Editing a nanobody against a DUF218 protein

The target is a DUF218 domain-containing protein from the Patescibacteria group.

Target sequence: MTPREKFIALVSNDTLEKADAIIILEGDLLVRVPEGARLYKEGWAPIVVISGGDTDQPAYAVPASQMLPALLKEGVPREAVILEEKSQNTRDQAVEIMKLARERGWKSIILVASHYHQYRAFLTFLKAMREAGLELALISAPVRDLRWWEKTGRGLRIDNFATELKKIDKYREEQGHVASYEEGIQYLQWKESQRSARKNS

Starting nanobody, numbered sequentially along the chain: EVQLVESGGGLVQAGGSLRLFCAASGFTVSSYLMAWLRQAPGKRREWVALIEPDGSAYYADSVKDRFTISRDNAKNTVSLQMNSLKPEDTAIYFCARGSRTYLDLWGQGTQVTVSS

All structures and binding changes here are computed predictions, not measurements.

How would S56T+Y59G change the interaction? The binder's Ser56 hydrogen-bonds to target Lys73, while its Tyr59 only grazes target Pro69.

Result: It is predicted to strengthen it, and this mutant becomes the baseline. Thr56 rests against Lys73 without the hydrogen bond, and Gly59 stays marginal. Binder Trp47 moves from target Leu29, Pro58 and Val62 toward Pro69 and the Gln66 backbone, so the benefit may be indirect.

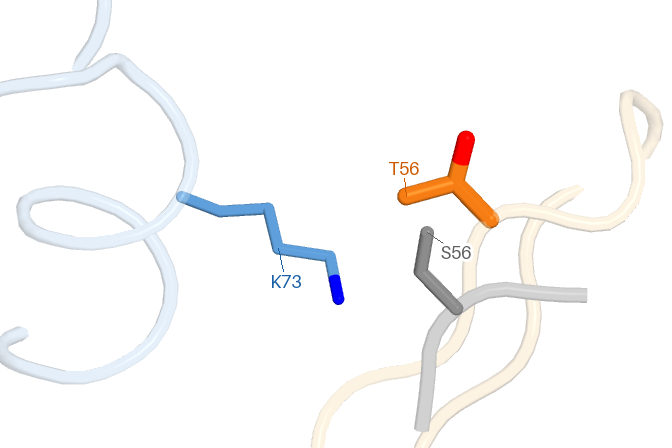
S56T beside target Lys73, with the old side chain gray, the new one orange and the target blue. The close-ups each come from a single predicted structure, whose polar contacts are dashed; the description keeps to bonds found in a majority of the models.

Does predicted binding go down after L50V+G59R+Y102R? Binder Leu50 and Gly59 hardly reach the target, but Tyr102 lies against target Tyr60 and the Lys151 to Gly153 loop.

Result: Yes, predicted binding drops sharply. The mutant has no reliable placement on the target. Losing the aromatic ring at 102 is a plausible cause, though the other edits may contribute.

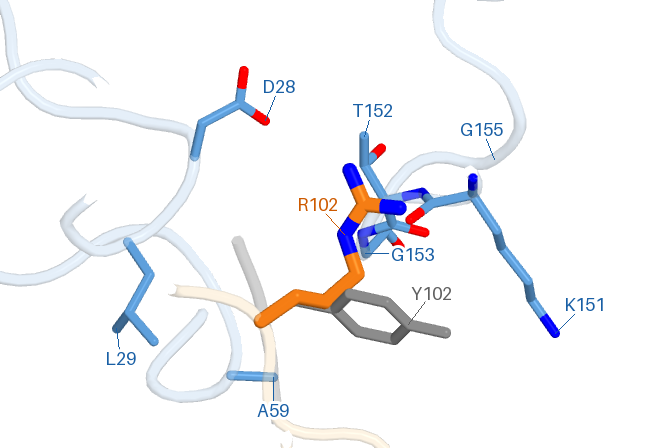
Y102R overlaid on the baseline pose, near target Lys151, Thr152 and Gly153.

Does Y58H+Y102T+L103F enhance computed affinity over the baseline? Besides binder Tyr102, this replaces Tyr58, which sits on target Ala70 and Lys73, and Leu103, which touches target Leu29 and bonds backbone to backbone with target Ala59.

Result: No, predicted affinity is greatly diminished. Three contact residues change together, and without a trustworthy complex their effects cannot be separated.

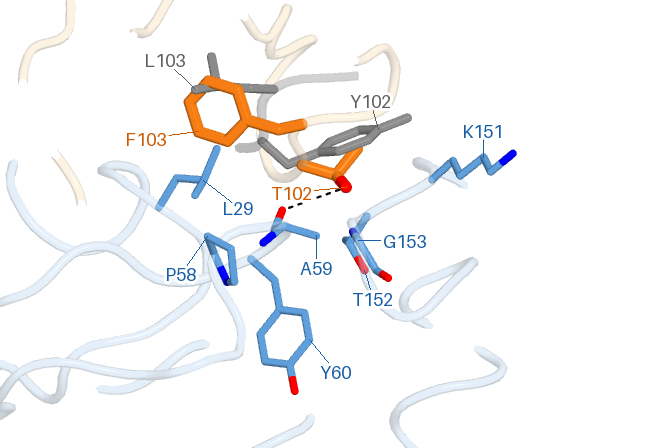
Y102T and L103F near target Leu29, Ala59, Tyr60 and Thr152.

Is Y58W+Y102L predicted to hold onto the target as well as before? The binder's Tyr58 leans on the target helix bearing Ala70, and its Tyr102 on the loops bearing Tyr60 and Thr152.

Result: No, it is expected to hold on far less well, and no clear binding mode emerges. Leucine may be a poor substitute for a flat ring at 102, but neither edit is tested alone.

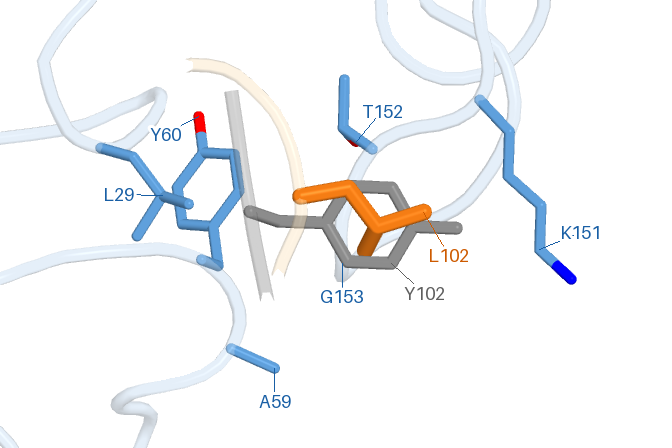
Y102L among target Tyr60, Lys151, Thr152 and Gly153.

Would you keep or drop T56I+Y58F+L103P? Binder Thr56 and Tyr58 both touch target Lys73, and Leu103 makes the backbone bond to target Ala59.

Result: Drop it; predicted binding suffers badly, and the pose is uncertain. Proline has no backbone NH and restricts the chain's shape, so it may disrupt the pairing with Ala59.

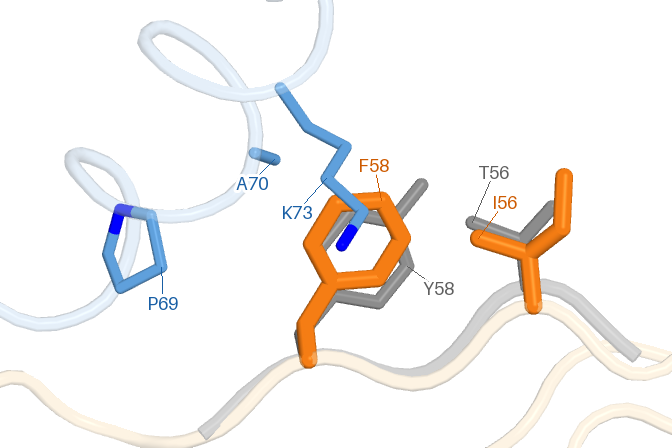
Y58F and T56I overlaid on the baseline pose, beside target Pro69, Ala70 and Lys73.

What would L50Y+L103F do to the interaction? Binder Leu50 brushes target Leu30, while Leu103 fits against target Leu29 and Ala59.

Result: It would greatly weaken the modelled interaction. Phe103 keeps the backbone bond and the Leu29 contact but no longer nestles against Ala59, and Tyr50 makes only glancing contacts. Binder Glu52 and Asp54 gain salt bridges to target Lys73, which do not rescue it. One or both rings may be too bulky here.

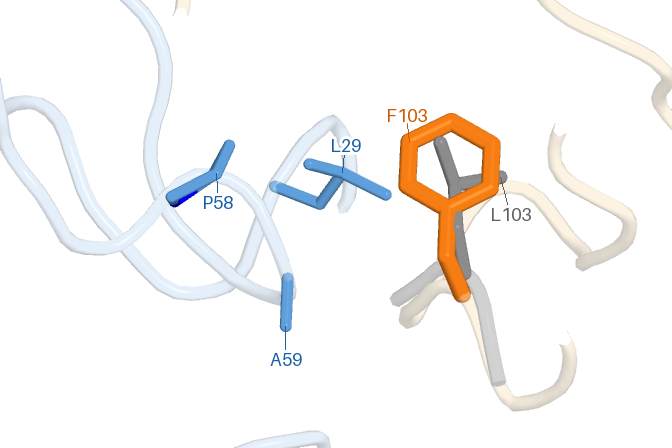
L103F with target Leu29, Pro58 and Ala59.

Is binding expected to fall with L50T+R100E+L103P? Alongside those same two binder leucines, this changes binder Arg100, which lies on target Leu30 and pairs its backbone with those of Leu30 and Val31.

Result: Yes, computed binding falls steeply, leaving no dependable pose. Proline at 103 is again a suspect, and glutamate may be unwelcome near a target patch that includes Asp28 and Glu150.

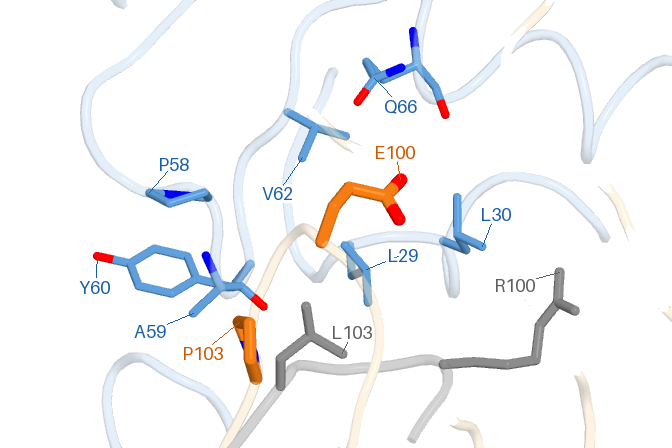
R100E and L103P overlaid on the baseline pose, near target Leu29, Leu30 and Ala59.

Does S99E+T101D show enhanced predicted affinity over the baseline? Binder Ser99 skims target Leu29. Binder Thr101 touches the target's Asp28 and Thr152 and hydrogen-bonds to its Glu150, Arg157 and Leu29 backbone.

Result: No, predicted affinity is comparable, and the baseline stays. The pose shifts, and Glu99 finds no lasting contact. Asp101 forms a salt bridge with Arg157 but sits close to the negative Asp28, so attraction and repulsion may cancel.

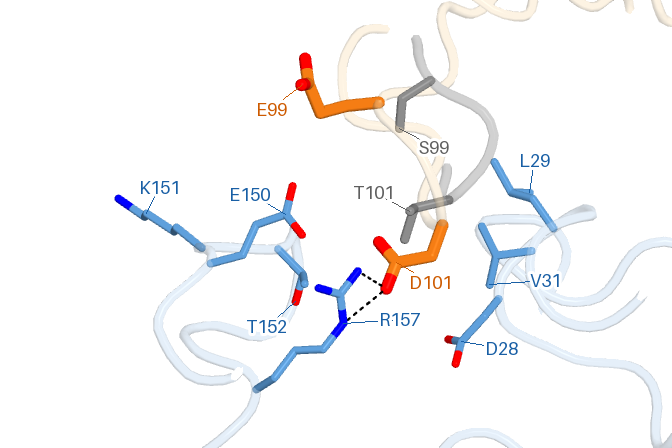
T101D and S99E near target Asp28, Glu150 and Arg157.

Is the grip expected to be as good with G59V+R100Y+Y102K? Binder Gly59 is at the fringe by target Pro69, Arg100 is on target Leu30, and Tyr102 is against the target's Thr152 loop.

Result: No, the modelled grip is much weaker. There is no convincing complex to inspect, but the loss fits the earlier mutants that remove the ring at 102.

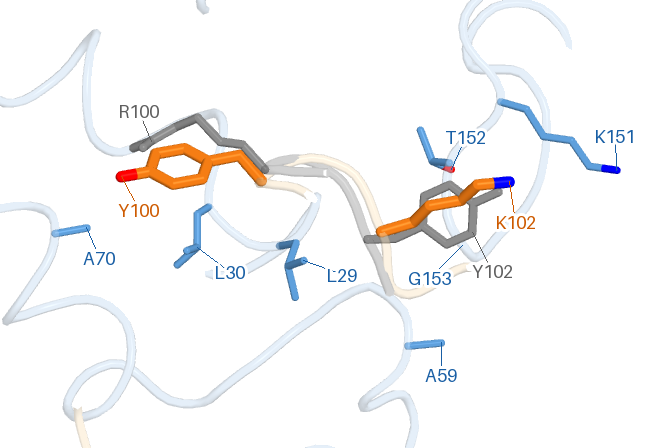
R100Y and Y102K near target Leu30, Ala59 and Thr152.

Is L50V+Y102L one to keep? It trims binder Leu50, only lightly in contact with target Leu30, and replaces the ring that spans target Tyr60 and Lys151 to Gly153.

Result: Drop it; predicted binding is far poorer. Val50 has no stable contact. Leu102 reaches target Ala59 and Thr152 but gives up Tyr60, Lys151 and Gly153, suggesting that it takes a broad side chain to cover both loops.

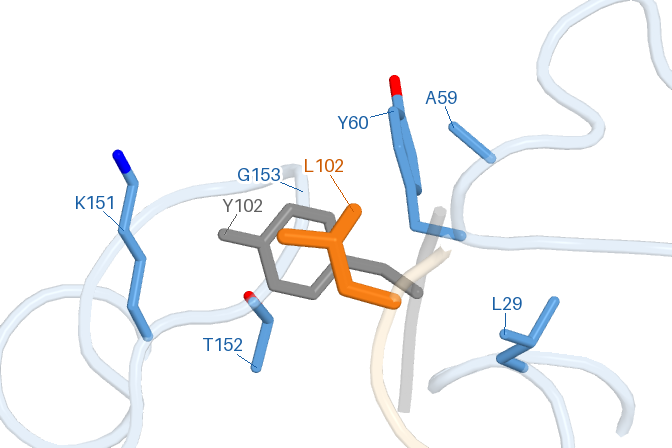
Y102L beside target Ala59, Tyr60 and Thr152.

How would R100L+T101F affect the interaction? Binder Arg100 makes backbone bonds to target Leu30 and Val31, and Thr101 hydrogen-bonds to target Glu150 and Arg157.

Result: It is predicted to weaken it severely. Leu100 rests on Val31, and Phe101 spreads across target residues including Asp28, Leu146, Glu150 and Arg157, but both positions lose their hydrogen bonds. Extra nonpolar bulk seems a poor trade in this charged patch.

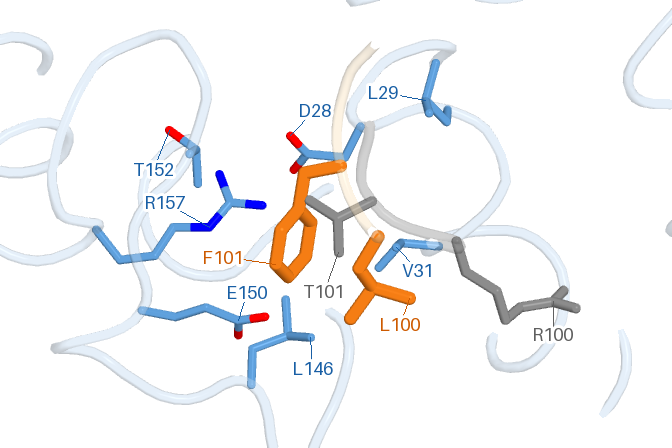
T101F and R100L with target Val31, Leu146, Glu150 and Arg157.

Does S99N+R100I lower computed binding? Binder Ser99 scarcely meets target Leu29, whereas Arg100 is bonded to the backbone of target Leu30 and Val31.

Result: Yes, predicted binding goes down. Asn99 remains peripheral, and Ile100 touches both Leu30 and Val31 but loses the bond to Val31. Binder Tyr58 also leaves target Lys73, so the cost may be spread across the interface.

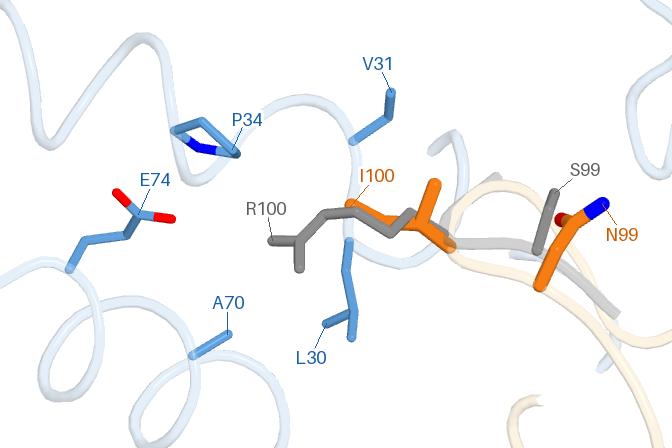
R100I and S99N near target Leu30 and Val31.

Is predicted affinity enhanced by R100G+T101D? This removes the binder side chain lying on target Leu30 and replaces the threonine bonded to target Glu150 and Arg157.

Result: No, computed affinity is diminished. The pose shifts, and Gly100 makes only faint contacts. Asp101 again pairs with Arg157 close to target Asp28, while binder Glu46 approaches target Asp54. These like charges may contribute to the loss.

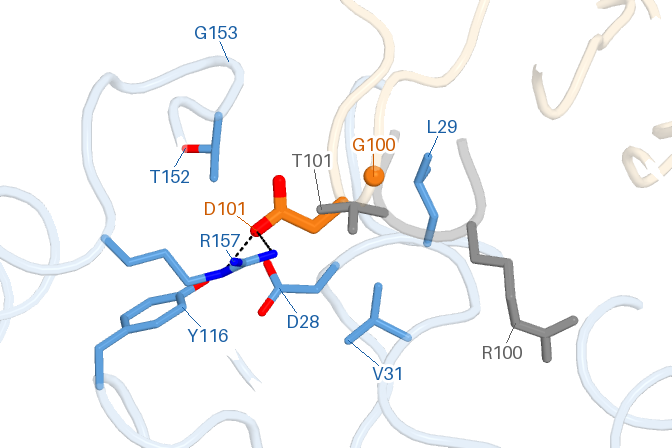
T101D and R100G near target Asp28, Val31 and Arg157.

Is R100G+Y102W expected to hold on as well as the baseline? Binder Arg100 bonds to target Leu30 and Val31, and Tyr102 covers target Tyr60 and Lys151 to Gly153 without a hydrogen bond.

Result: Yes, and it is predicted to hold on even better, so both edits enter the baseline. Trp102 retains Tyr60, Thr152 and Gly153 and adds a hydrogen bond to the Lys151 backbone. Gly100 loses its backbone bonds, but binder Leu33 now meets Leu30. Tryptophan's broad ring and NH donor plausibly suit these loops, although its effect is not isolated from glycine's.

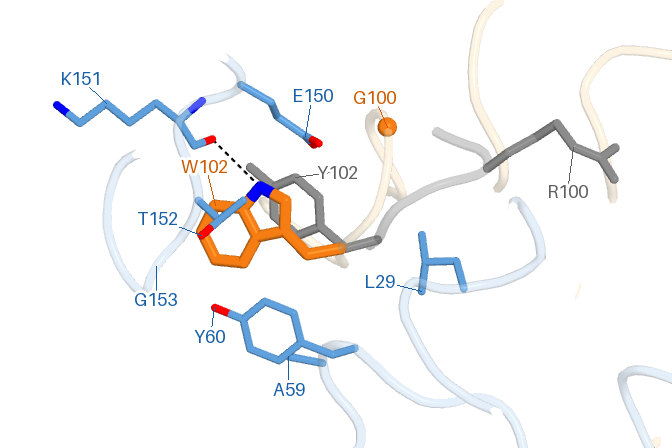
Y102W and R100G with target Tyr60, Lys151, Thr152 and Gly153.

Should Y58L+L103F stay or go? Binder Tyr58 now sits on target Pro69 and Ala70, and Leu103 still fits against target Leu29 and Ala59.

Result: Drop it; modelled binding suffers heavily, with no credible pose. Every mutant carrying Phe103 has fared badly, though losing the ring at 58 could also matter.

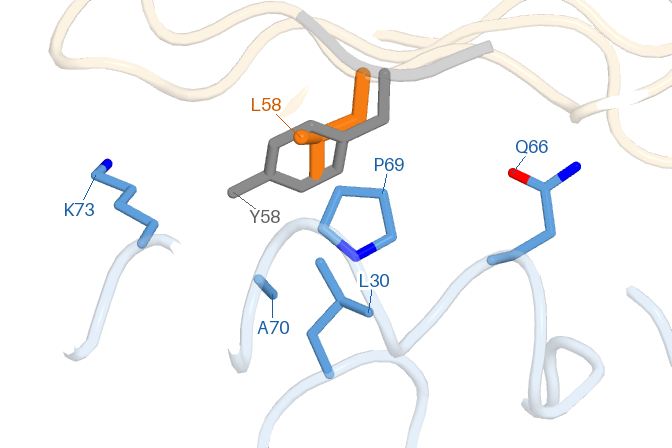
Y58L beside target Gln66, Pro69 and Ala70.

How would L33Q+G98R+L103T alter the interaction? Binder Leu33 contacts target Leu30, Gly98 grazes target Leu29, and Leu103 lies against that same leucine and target Ala59.

Result: It is expected to weaken it greatly. The mutant cannot be placed reliably, but three polar side chains are probably a poor match for the target's pair of leucines.

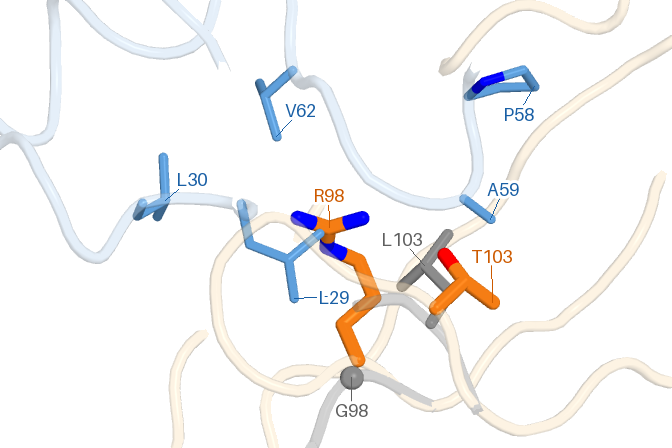
L103T and G98R overlaid on the baseline pose, near target Leu29, Leu30 and Ala59.

Does modelled binding decline after Y58N+T101D+W102R? Binder Tyr58 touches target Pro69 and Ala70, Thr101 bonds to target Glu150 and Arg157, and Trp102 bonds to the backbone of target Lys151.

Result: Yes, predicted binding declines. Asn58 bonds to the backbone of target Gln66 but leaves Ala70. Asp101 bridges to Arg157 yet lies near target Asp28, and Arg102 loses the Lys151 bond and approaches target Arg154. Repulsion at both sites may outweigh the new bonds.

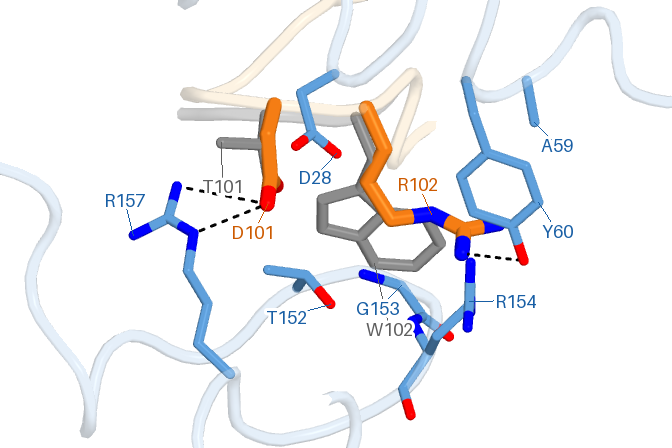
T101D and W102R near target Asp28, Arg154 and Arg157.

Does T56A+Y58W+T101S improve on the baseline's computed affinity? Binder Thr56 touches target Lys73, Tyr58 covers target Pro69 and Ala70, and Thr101 bonds to target Glu150 and Arg157.

Result: Yes, predicted affinity is enhanced, and all three edits are kept. Ala56 still touches Lys73, and Ser101 preserves the hydrogen bonds. Trp58 extends to target Leu30 and Gln66 and bonds to the Gln66 backbone. That wider reach may explain the gain, though the edits are not separated. It also suggests that the earlier Y58W+Y102L loss owes more to leucine.

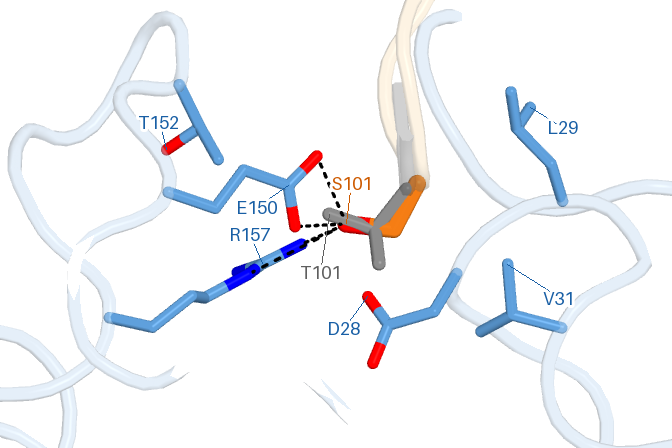
T101S among target Asp28, Val31, Glu150 and Arg157.

This last mutant is the best overall. It carries S56A+Y58W+Y59G+R100G+T101S+Y102W relative to the starting nanobody and is predicted to bind far better.

Final sequence: EVQLVESGGGLVQAGGSLRLFCAASGFTVSSYLMAWLRQAPGKRREWVALIEPDGAAWGADSVKDRFTISRDNAKNTVSLQMNSLKPEDTAIYFCARGSGSWLDLWGQGTQVTVSS

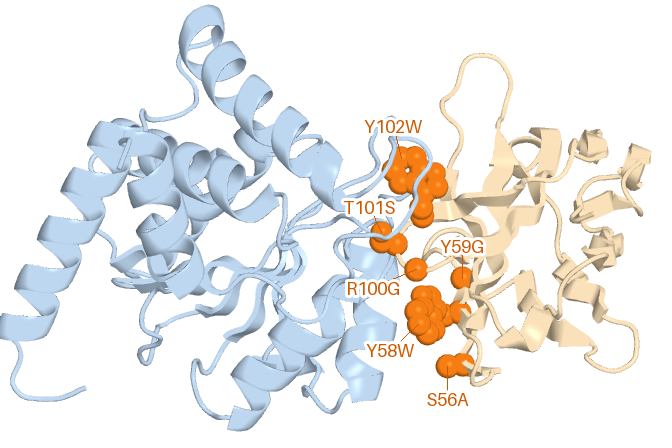
The final complex, with the target pale blue, the binder pale orange and side chains that differ from the start as orange spheres.

The predictions favor a binder with large aromatic residues at two sites: Trp102 across the target's Tyr60 and Thr152 loops, and Trp58 on its helix at Gln66, Pro69 and Ala70. They favor leucine at binder 103, fitting against target Leu29 and pairing backbones with Ala59, and a small hydroxyl side chain at binder 101 for target Glu150 and Arg157. Small residues serve at binder 56, 59 and 100. Since the edits always come in groups, each preference is an inference.

Around these positions, binder Leu33 and Leu50 cover target Leu30, and binder Glu52 and Asp54 form salt bridges with target Lys73. The nanobody's framework takes part too, with Arg44, Arg45 and Trp47 lying along the target loop from Asp56 to Pro63.

The predictions disfavor combinations that remove the ring at binder 102, replace Leu103 with proline, phenylalanine or threonine, or trade the hydrogen bonds at 101 for bulk. Added charges also call for care, because on this target a partner such as Arg157 sits close to an opposing charge such as Asp28.